User: The target is a DeoR family transcriptional regulator from Streptococcus.

Target sequence: MIVKKAAEMIDYGDIIFIDAGTTTELLLEHLDHSKLTVVTNSIHHAAKLVDKNLQTLIIGGYVKNATDASVGQLAVSQLRQLNFDKAFIGMNGIDHSFLTTPDTEEAAIKKTVMDNAQRTYVLADDSKIGQTSFVKVERLEAVTIITNRSDSILLKEIKKKTKVIEV

Starting binder: MEFTKEQMIKILYALQELAFKYKVGYLLRVDYDEEKGVYYKELELSKDNTEENNKKFLEEFKKAIEEIKKQ

Folding the sequences together gives this model.
Amino acid sequence: MIVKKAAEMIDYGDIIFIDAGTTTELLLEHLDHSKLTVVTNSIHHAAKLVDKNLQTLIIGGYVKNATDASVGQLAVSQLRQLNFDKAFIGMNGIDHSFLTTPDTEEAAIKKTVMDNAQRTYVLADDSKIGQTSFVKVERLEAVTIITNRSDSILLKEIKKKTKVIEV
Amino acid sequence: MEFTKEQMIKILYALQELAFKYKVGYLLRVDYDEEKGVYYKELELSKDNTEENNKKFLEEFKKAIEEIKKQ
Repeated sequence: MIVKKAAEMIDYGDIIFIDAGTTTELLLEHLDHSKLTVVTNSIHHAAKLVDKNLQTLIIGGYVKNATDASVGQLAVSQLRQLNFDKAFIGMNGIDHSFLTTPDTEEAAIKKTVMDNAQRTYVLADDSKIGQTSFVKVERLEAVTIITNRSDSILLKEIKKKTKVIEV
Repeated sequence: MEFTKEQMIKILYALQELAFKYKVGYLLRVDYDEEKGVYYKELELSKDNTEENNKKFLEEFKKAIEEIKKQ
């Protein structure tokens, strides 16, 4: 399971960013009550993190209803001030060169976090391999991709460019 | 100020509603004190906010917290 593998990447005492979205919401269930600080732009995630007694940093501003995530220049400005040990990011499309997503405001948040994280893990099932969305977020080489096993020829090409963890 | 888990969760949703209404960006730190079993918060408003919006937001946020503490 993708999120169980992602949770294994977290070290004691890490400061981690967890992206909004349904896949990353499942990751919250696998957080192991180590000494974590979790940063998120999702009030829904924040409420779950508080319920689990985890230290939480919430970035706020304009909120998109569909993802319950803070986006826009105000959120980007706050994130720019932060450094992360690890980031766990959802993605809508992974093609031969780029990580892509349909929304420019969400793309800006993801890019800002990736720029400030020592390690970025992209959590995406194999249905996202071969999809290209409207906005280029970042090059494949900048992240580690955690995805399920498949016989995709494209996935074999992606593995030549960056680390891929197949579960 | 110390909050219960239930109060803190209510504060998070109040913050989301008021920040949207008054167009303020923010960073909120929520800390859990294991020994006391209570939550603390520390709010920082964005430097990019207008002074007028900050004042409106803070007035309403304080009222919301007071109402939540009564419960």

Expert: Every structure and outcome here is a computed prediction, not a measurement.

User: What does V24A+D48S+N49Y do? Binder Val24 and Asn49 graze target Leu74, and Asp48 hydrogen-bonds to target Ser77.

Expert: It is a predicted loss, so the starting binder remains the template. Tyr49 rests against Leu74, but Ser48 drops the Ser77 bond, perhaps because it is too short.

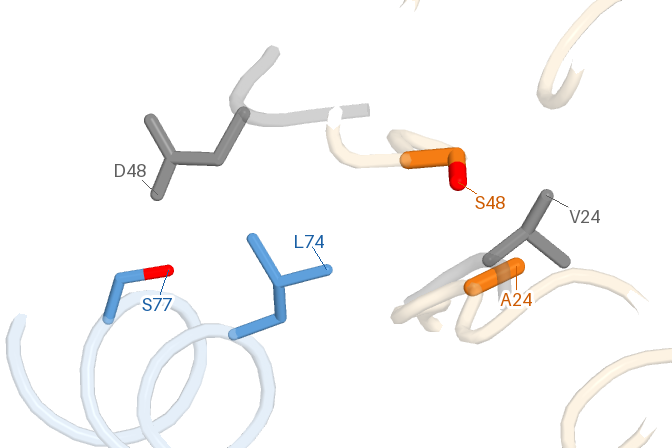
V24A and D48S near target Leu74 and Ser77, with old side chains gray, new ones orange and target residues blue. Here and below, any dashes link polar atoms that lie close in one sampled model; only those that persist from model to model count as bonds in the text.

User: And I9Y+K23E+D31N? Binder helix residue Ile9 touches target Val50; the other two hardly meet the target.

Expert: Predicted binding is essentially unchanged. Tyr9 adds target Ala47 and a hydrogen bond to Asp51, to no net benefit. The template stays.

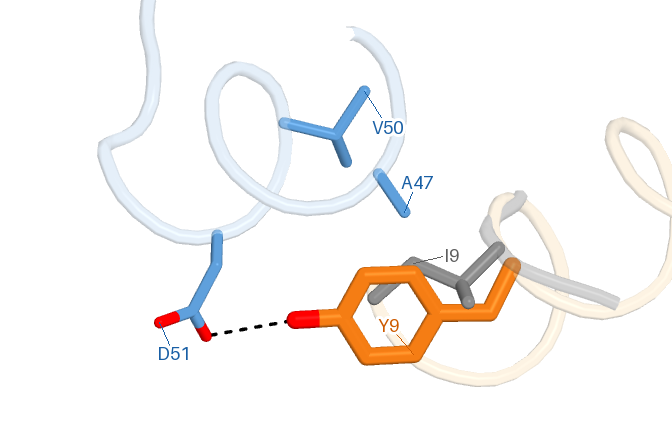
I9Y beside target Ala47, Val50 and Asp51.

User: Next is K5L+L12A+L28F. Binder Lys5 hydrogen-bonds to target Asp51 and Asn53, Leu12 touches Ala46, Ala47 and Ile58, and Leu28 pairs backbones with Ile58.

Expert: A large predicted loss, with no reliable bound arrangement. Removing Lys5's polar group or Leu12's hydrophobic bulk could be responsible.

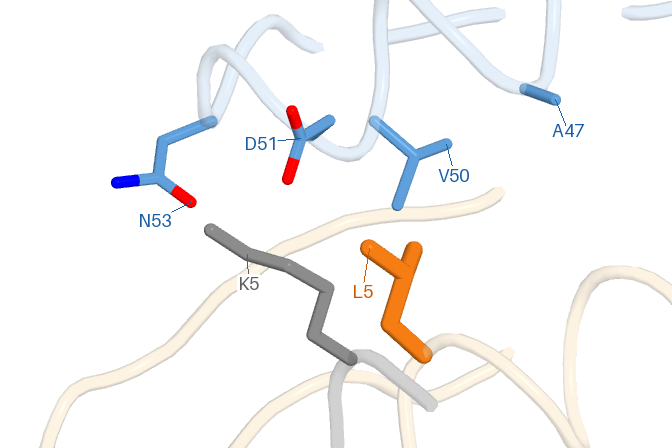
K5L with target Ala47, Val50, Asp51 and Asn53.

User: What about L28F alone, where the binder's first strand lies against target Ile58?

Expert: The prediction holds level, and the swap is not kept. Phe28 preserves both backbone bond and packing, which points to the other swaps in the previous round's loss.

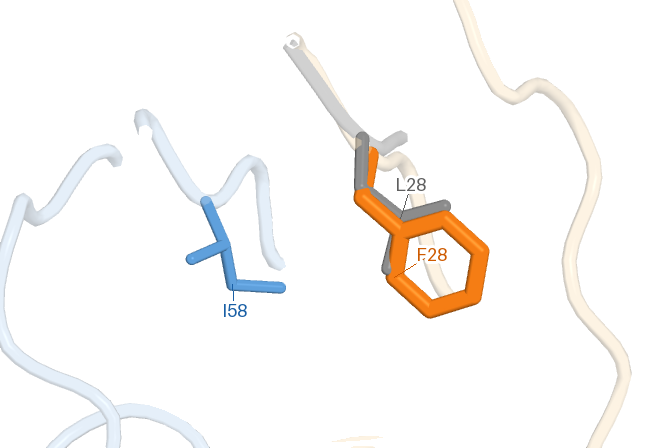
L28F against target Ile58.

User: How does E44A fare? Glu44, on the binder's second strand, has no lasting target contact.

Expert: No real predicted change. Ala44 makes none either, so this side chain seems dispensable for binding.

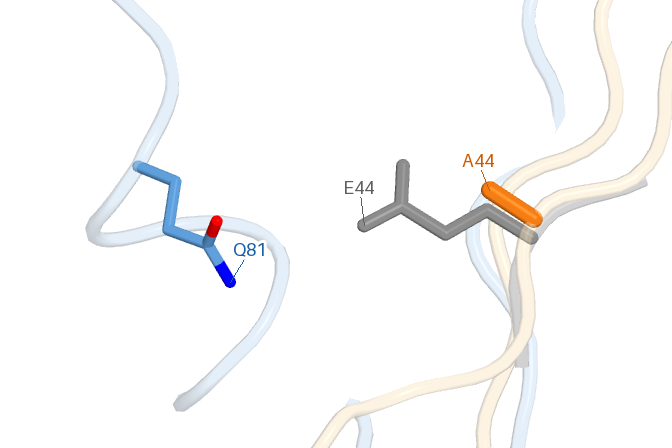
E44A near target Gln81.

User: Consider K5H+V24L+L27W. Binder Lys5 bonds to target Asp51 and Asn53, Val24 skims Leu74, and Leu27 touches Leu57, Ile59 and Leu82.

Expert: This is less likely to bind, by the model. His5 loses the bond to Asp51's backbone, and Trp27 misses Leu82. The rigid indole may fit poorly, though no swap is isolated.

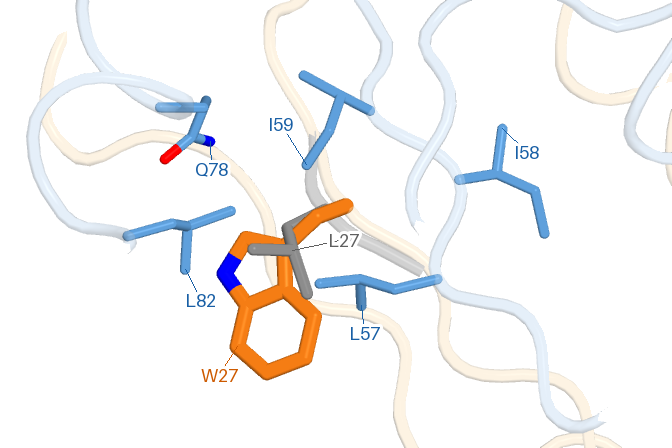
L27W among target Leu57, Ile59, Gln78 and Leu82.

User: And L12W+G25E? Binder Leu12 sits against target Ala46, Ala47 and Ile58, while Gly25 brushes Gly60, Gly61 and Leu74.

Expert: The predicted loss is large, and no dependable complex emerges. Both swaps add bulk close to the target, so either could crowd it.

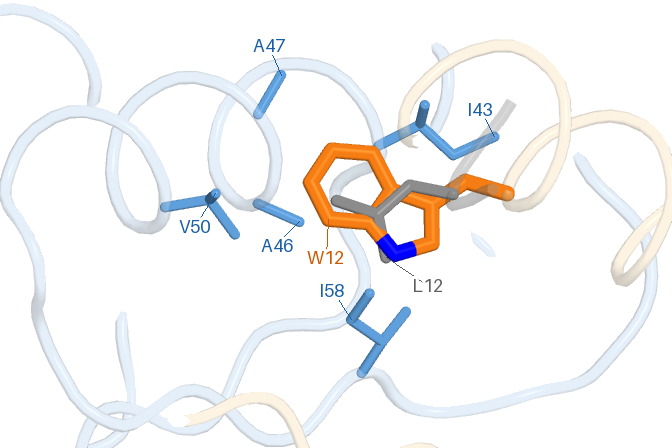
L12W with target Ile43, Ala46, Ala47, Val50 and Ile58.

User: What of M8V+G25N? Binder Met8 touches target Val50, and Gly25 lies lightly by Gly60.

Expert: By the model, it is less likely to bind. Val8 retains Val50 and Asn25 bonds to Gly60's backbone, but binder residues 26, 27 and 29 each lose a contact. A side chain at 25 may disturb that strand.

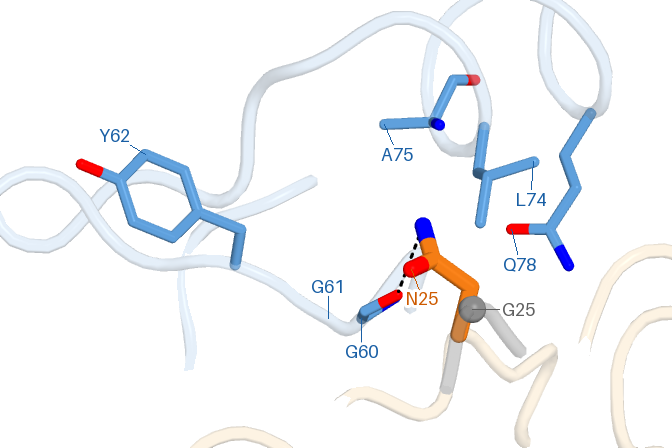
G25N near target Gly60, Gly61 and Leu74.

User: Now L27A+L28I+D31T. Binder Leu27 covers target Leu57, Ile59 and Leu82, Leu28 pairs with Ile58, and Asp31 grazes Gln55.

Expert: A predicted loss. Ile28 keeps the pairing, and Ala27's backbone bonds to target Gln78, but alanine leaves the hydrophobic patch uncovered, a plausible cause.

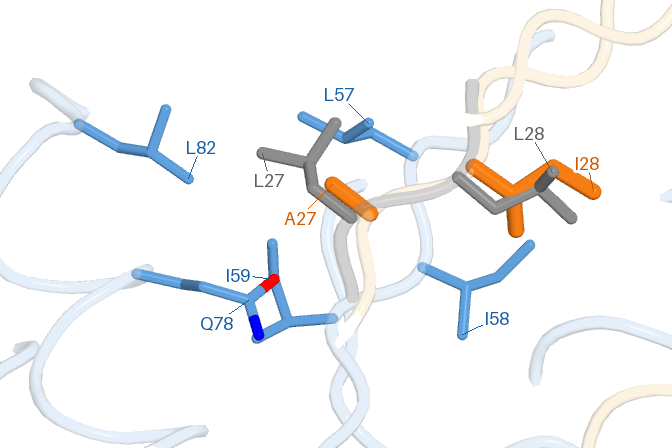
L27A and L28I facing target Leu57, Ile58, Ile59 and Leu82.

User: What does L27M do on that Leu57, Ile59 and Leu82 patch?

Expert: It brings a predicted gain and becomes the template. Met27 keeps all three contacts and adds target Gln78. Its flexible, unbranched chain probably follows this surface better than leucine, alanine or tryptophan.

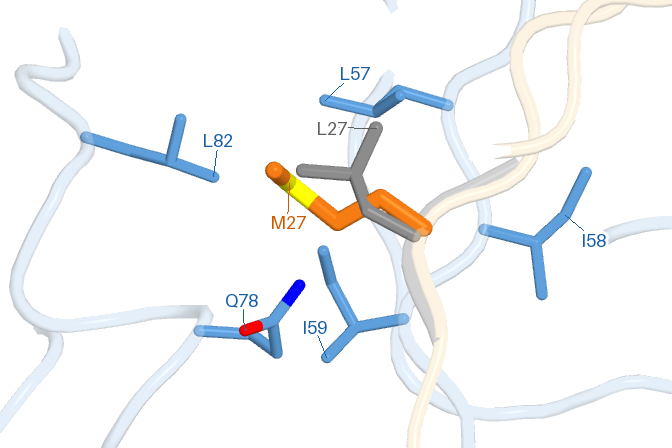
L27M among target Leu57, Ile59, Gln78 and Leu82.

User: And L28I, at the binder leucine paired with target Ile58?

Expert: Neither a predicted gain nor a loss, so Leu28 stays. Ile28 maintains the backbone bond and packing, suggesting tolerance for different hydrophobic shapes.

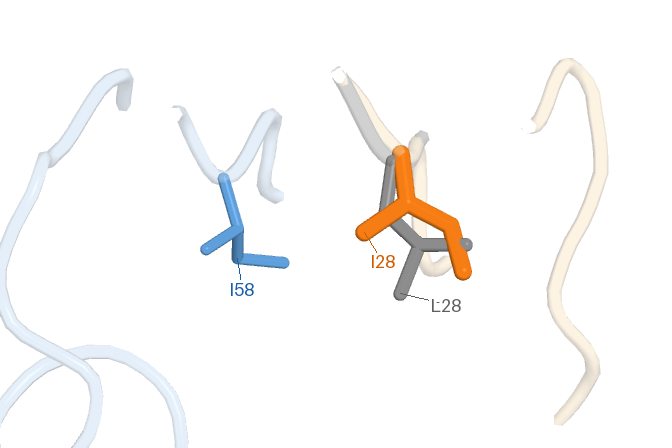
L28I against target Ile58.

User: How about V24L+L28P? Binder Val24 skims target Gly60, Gly61 and Leu74, and Leu28 bonds to Ile58's backbone.

Expert: It is far less likely to bind, by the model, which finds no convincing placement. Proline lacks a backbone NH and distorts strands, so it probably breaks the pairing, though Leu24 may contribute.

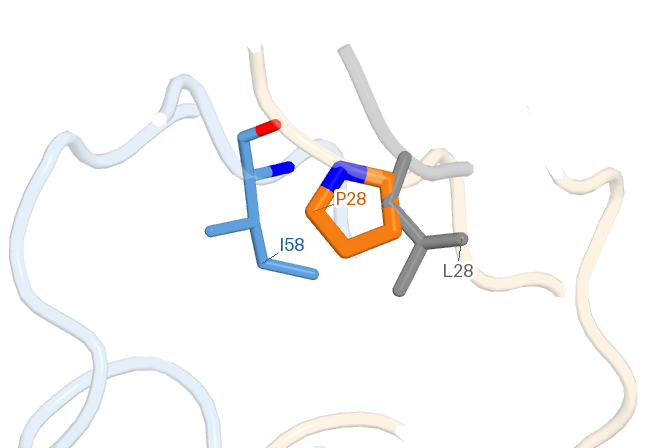
L28P by target Ile58, with the variant overlaid on the template's pose.

User: Next, L28M+Y39F. Binder Leu28 lies against target Ile58, and Tyr39 hydrogen-bonds to Asn53 and Val50's backbone.

Expert: This pair is more likely to bind, by the model, and becomes the template. Met28 keeps only the backbone bond, while Phe39 nestles against Val50 and Asn53. Tyrosine's hydroxyl may not repay the cost of shedding water, but the credit cannot be divided.

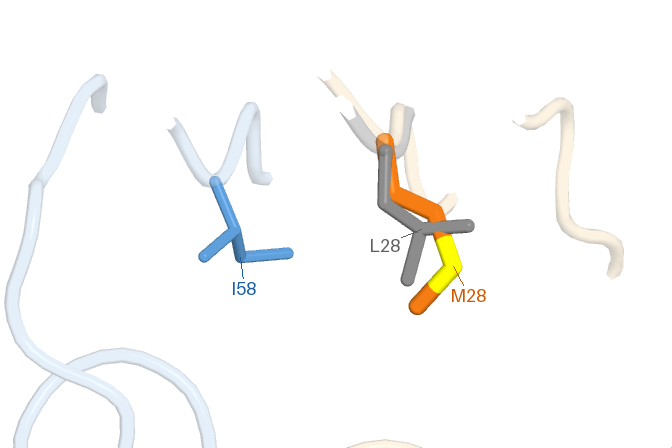
L28M beside target Ile58.

User: What about Q16R? Binder helix residue Gln16 touches target Ile43.

Expert: Predicted binding stays about even, and Gln16 is retained. Arg16 also leans on Ile43, with no evident partner for its charge.

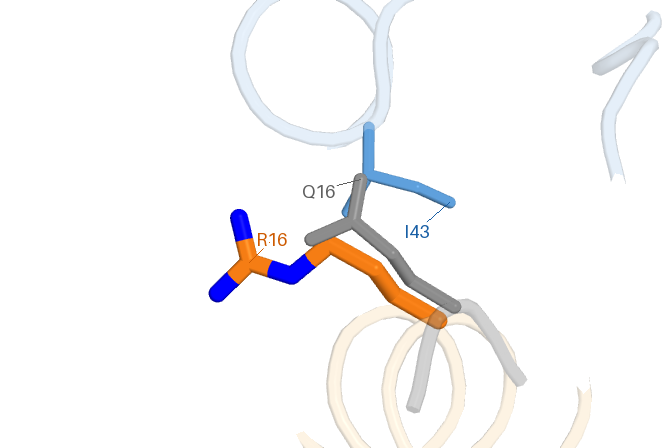
Q16R against target Ile43.

User: And F20T+M28F+D48E? Binder Phe20 touches target Tyr62 and Lys64, Met28 pairs with Ile58, and Asp48 bonds to Ser77.

Expert: A predicted gain, making this the template. Phe28 restores packing on Ile58, Glu48 keeps the Ser77 bond, and Thr20 only brushes the target. The restored packing may help, though Phe28 was neutral against leucine and is not isolated here.

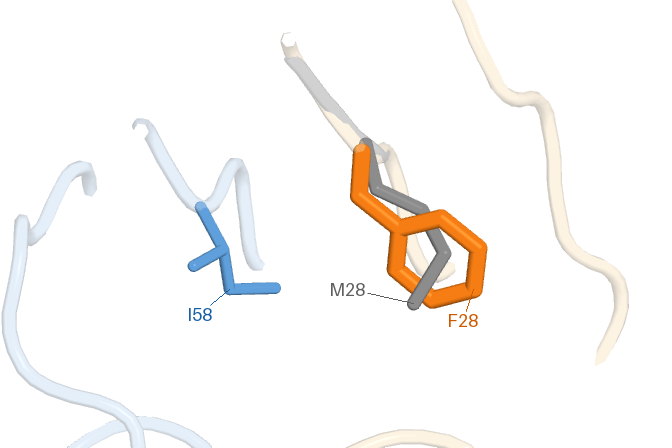
M28F against target Ile58.

User: What happens with F28M+Y32S+F39Y? Binder Phe28 touches target Ile58, Tyr32 touches Asn53, and Phe39 meets Val50 and Asn53.

Expert: The result is a predicted loss. Ser32 bonds to Asn53's backbone, but Met28 gives up its packing and Tyr39 has no stable contact. Thinner packing at both ends of the paired region is a likely reason.

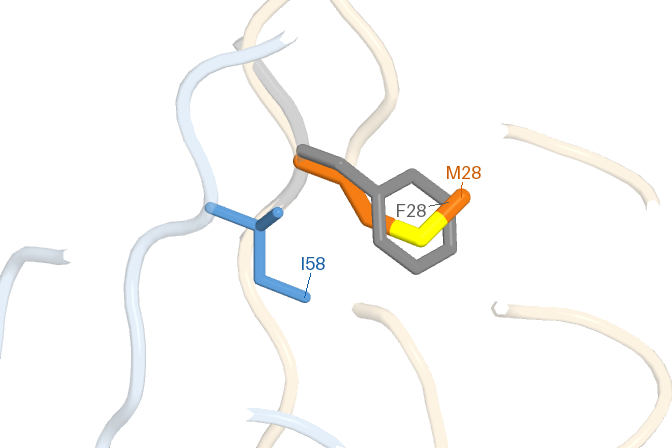
F28M beside target Ile58.

User: And L12V+Y32E? Binder Leu12 now touches target Ile43, Ala46, Ala47 and Ile58, and Tyr32 rests on Asn53.

Expert: Less likely to bind, by the model. Glu32 still meets Asn53, but Val12 reaches only Ile58. Valine is probably too short to span the site, although Glu32 may share the blame.

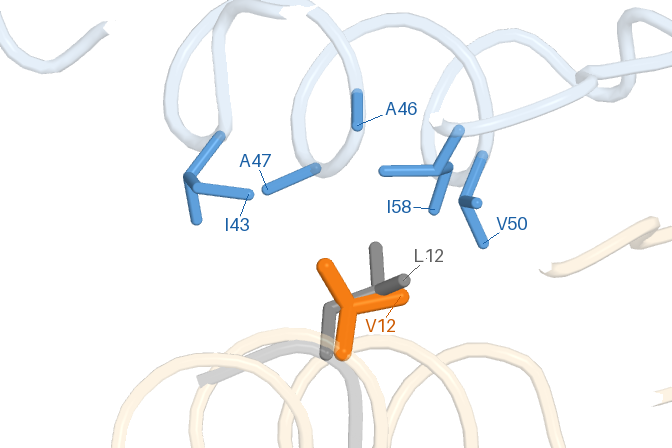
L12V with target Ile43, Ala46, Ala47, Val50 and Ile58.

User: Which design comes out best, and what does this target want?

Expert: The template carrying F20T+L27M+L28F+Y39F+D48E has a confidently modelled interface and a large predicted gain over the start.

Final binder: MEFTKEQMIKILYALQELATKYKVGYMFRVDYDEEKGVFYKELELSKENTEENNKKFLEEFKKAIEEIKKQ

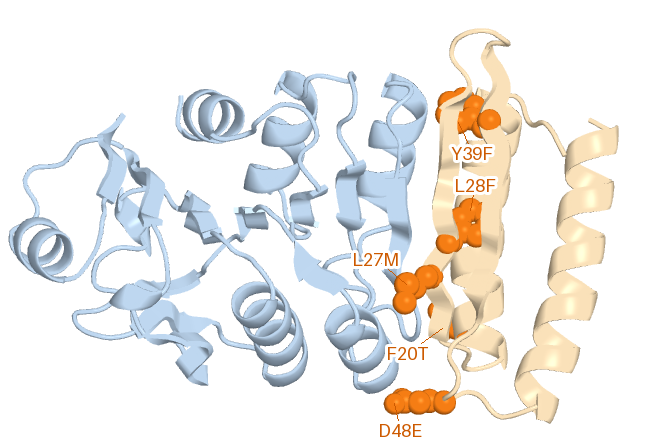
The final complex, with the target pale blue, the binder pale orange and side chains that differ from the start as orange spheres.

The predictions favor a binder strand whose positions 26, 28 and 30 pair backbones with target Gly60, Ile58 and Thr56. Position 27 does best with flexible methionine over target Ile59, Gln78 and Leu82, the only gain traced to a single swap. Position 28 accepts several hydrophobic side chains, and phenylalanine at 39 suits target Val50 and Asn53.

On the binder helix, they favor a medium-sized leucine at 12, bridging target Ala46, Ala47 and Ile58, with Met8, Ile9 and Tyr13 packing around it. At the edges, the best design keeps Lys5 bonded to target Asp51 and Asn53, Tyr32 against Asn53, and an acidic residue at 48 bonded to Ser77.

On the evidence of combined swaps, the predictions argue against proline at 28, replacing Gly25 or Lys5, and shrinking or greatly enlarging 12 or 27.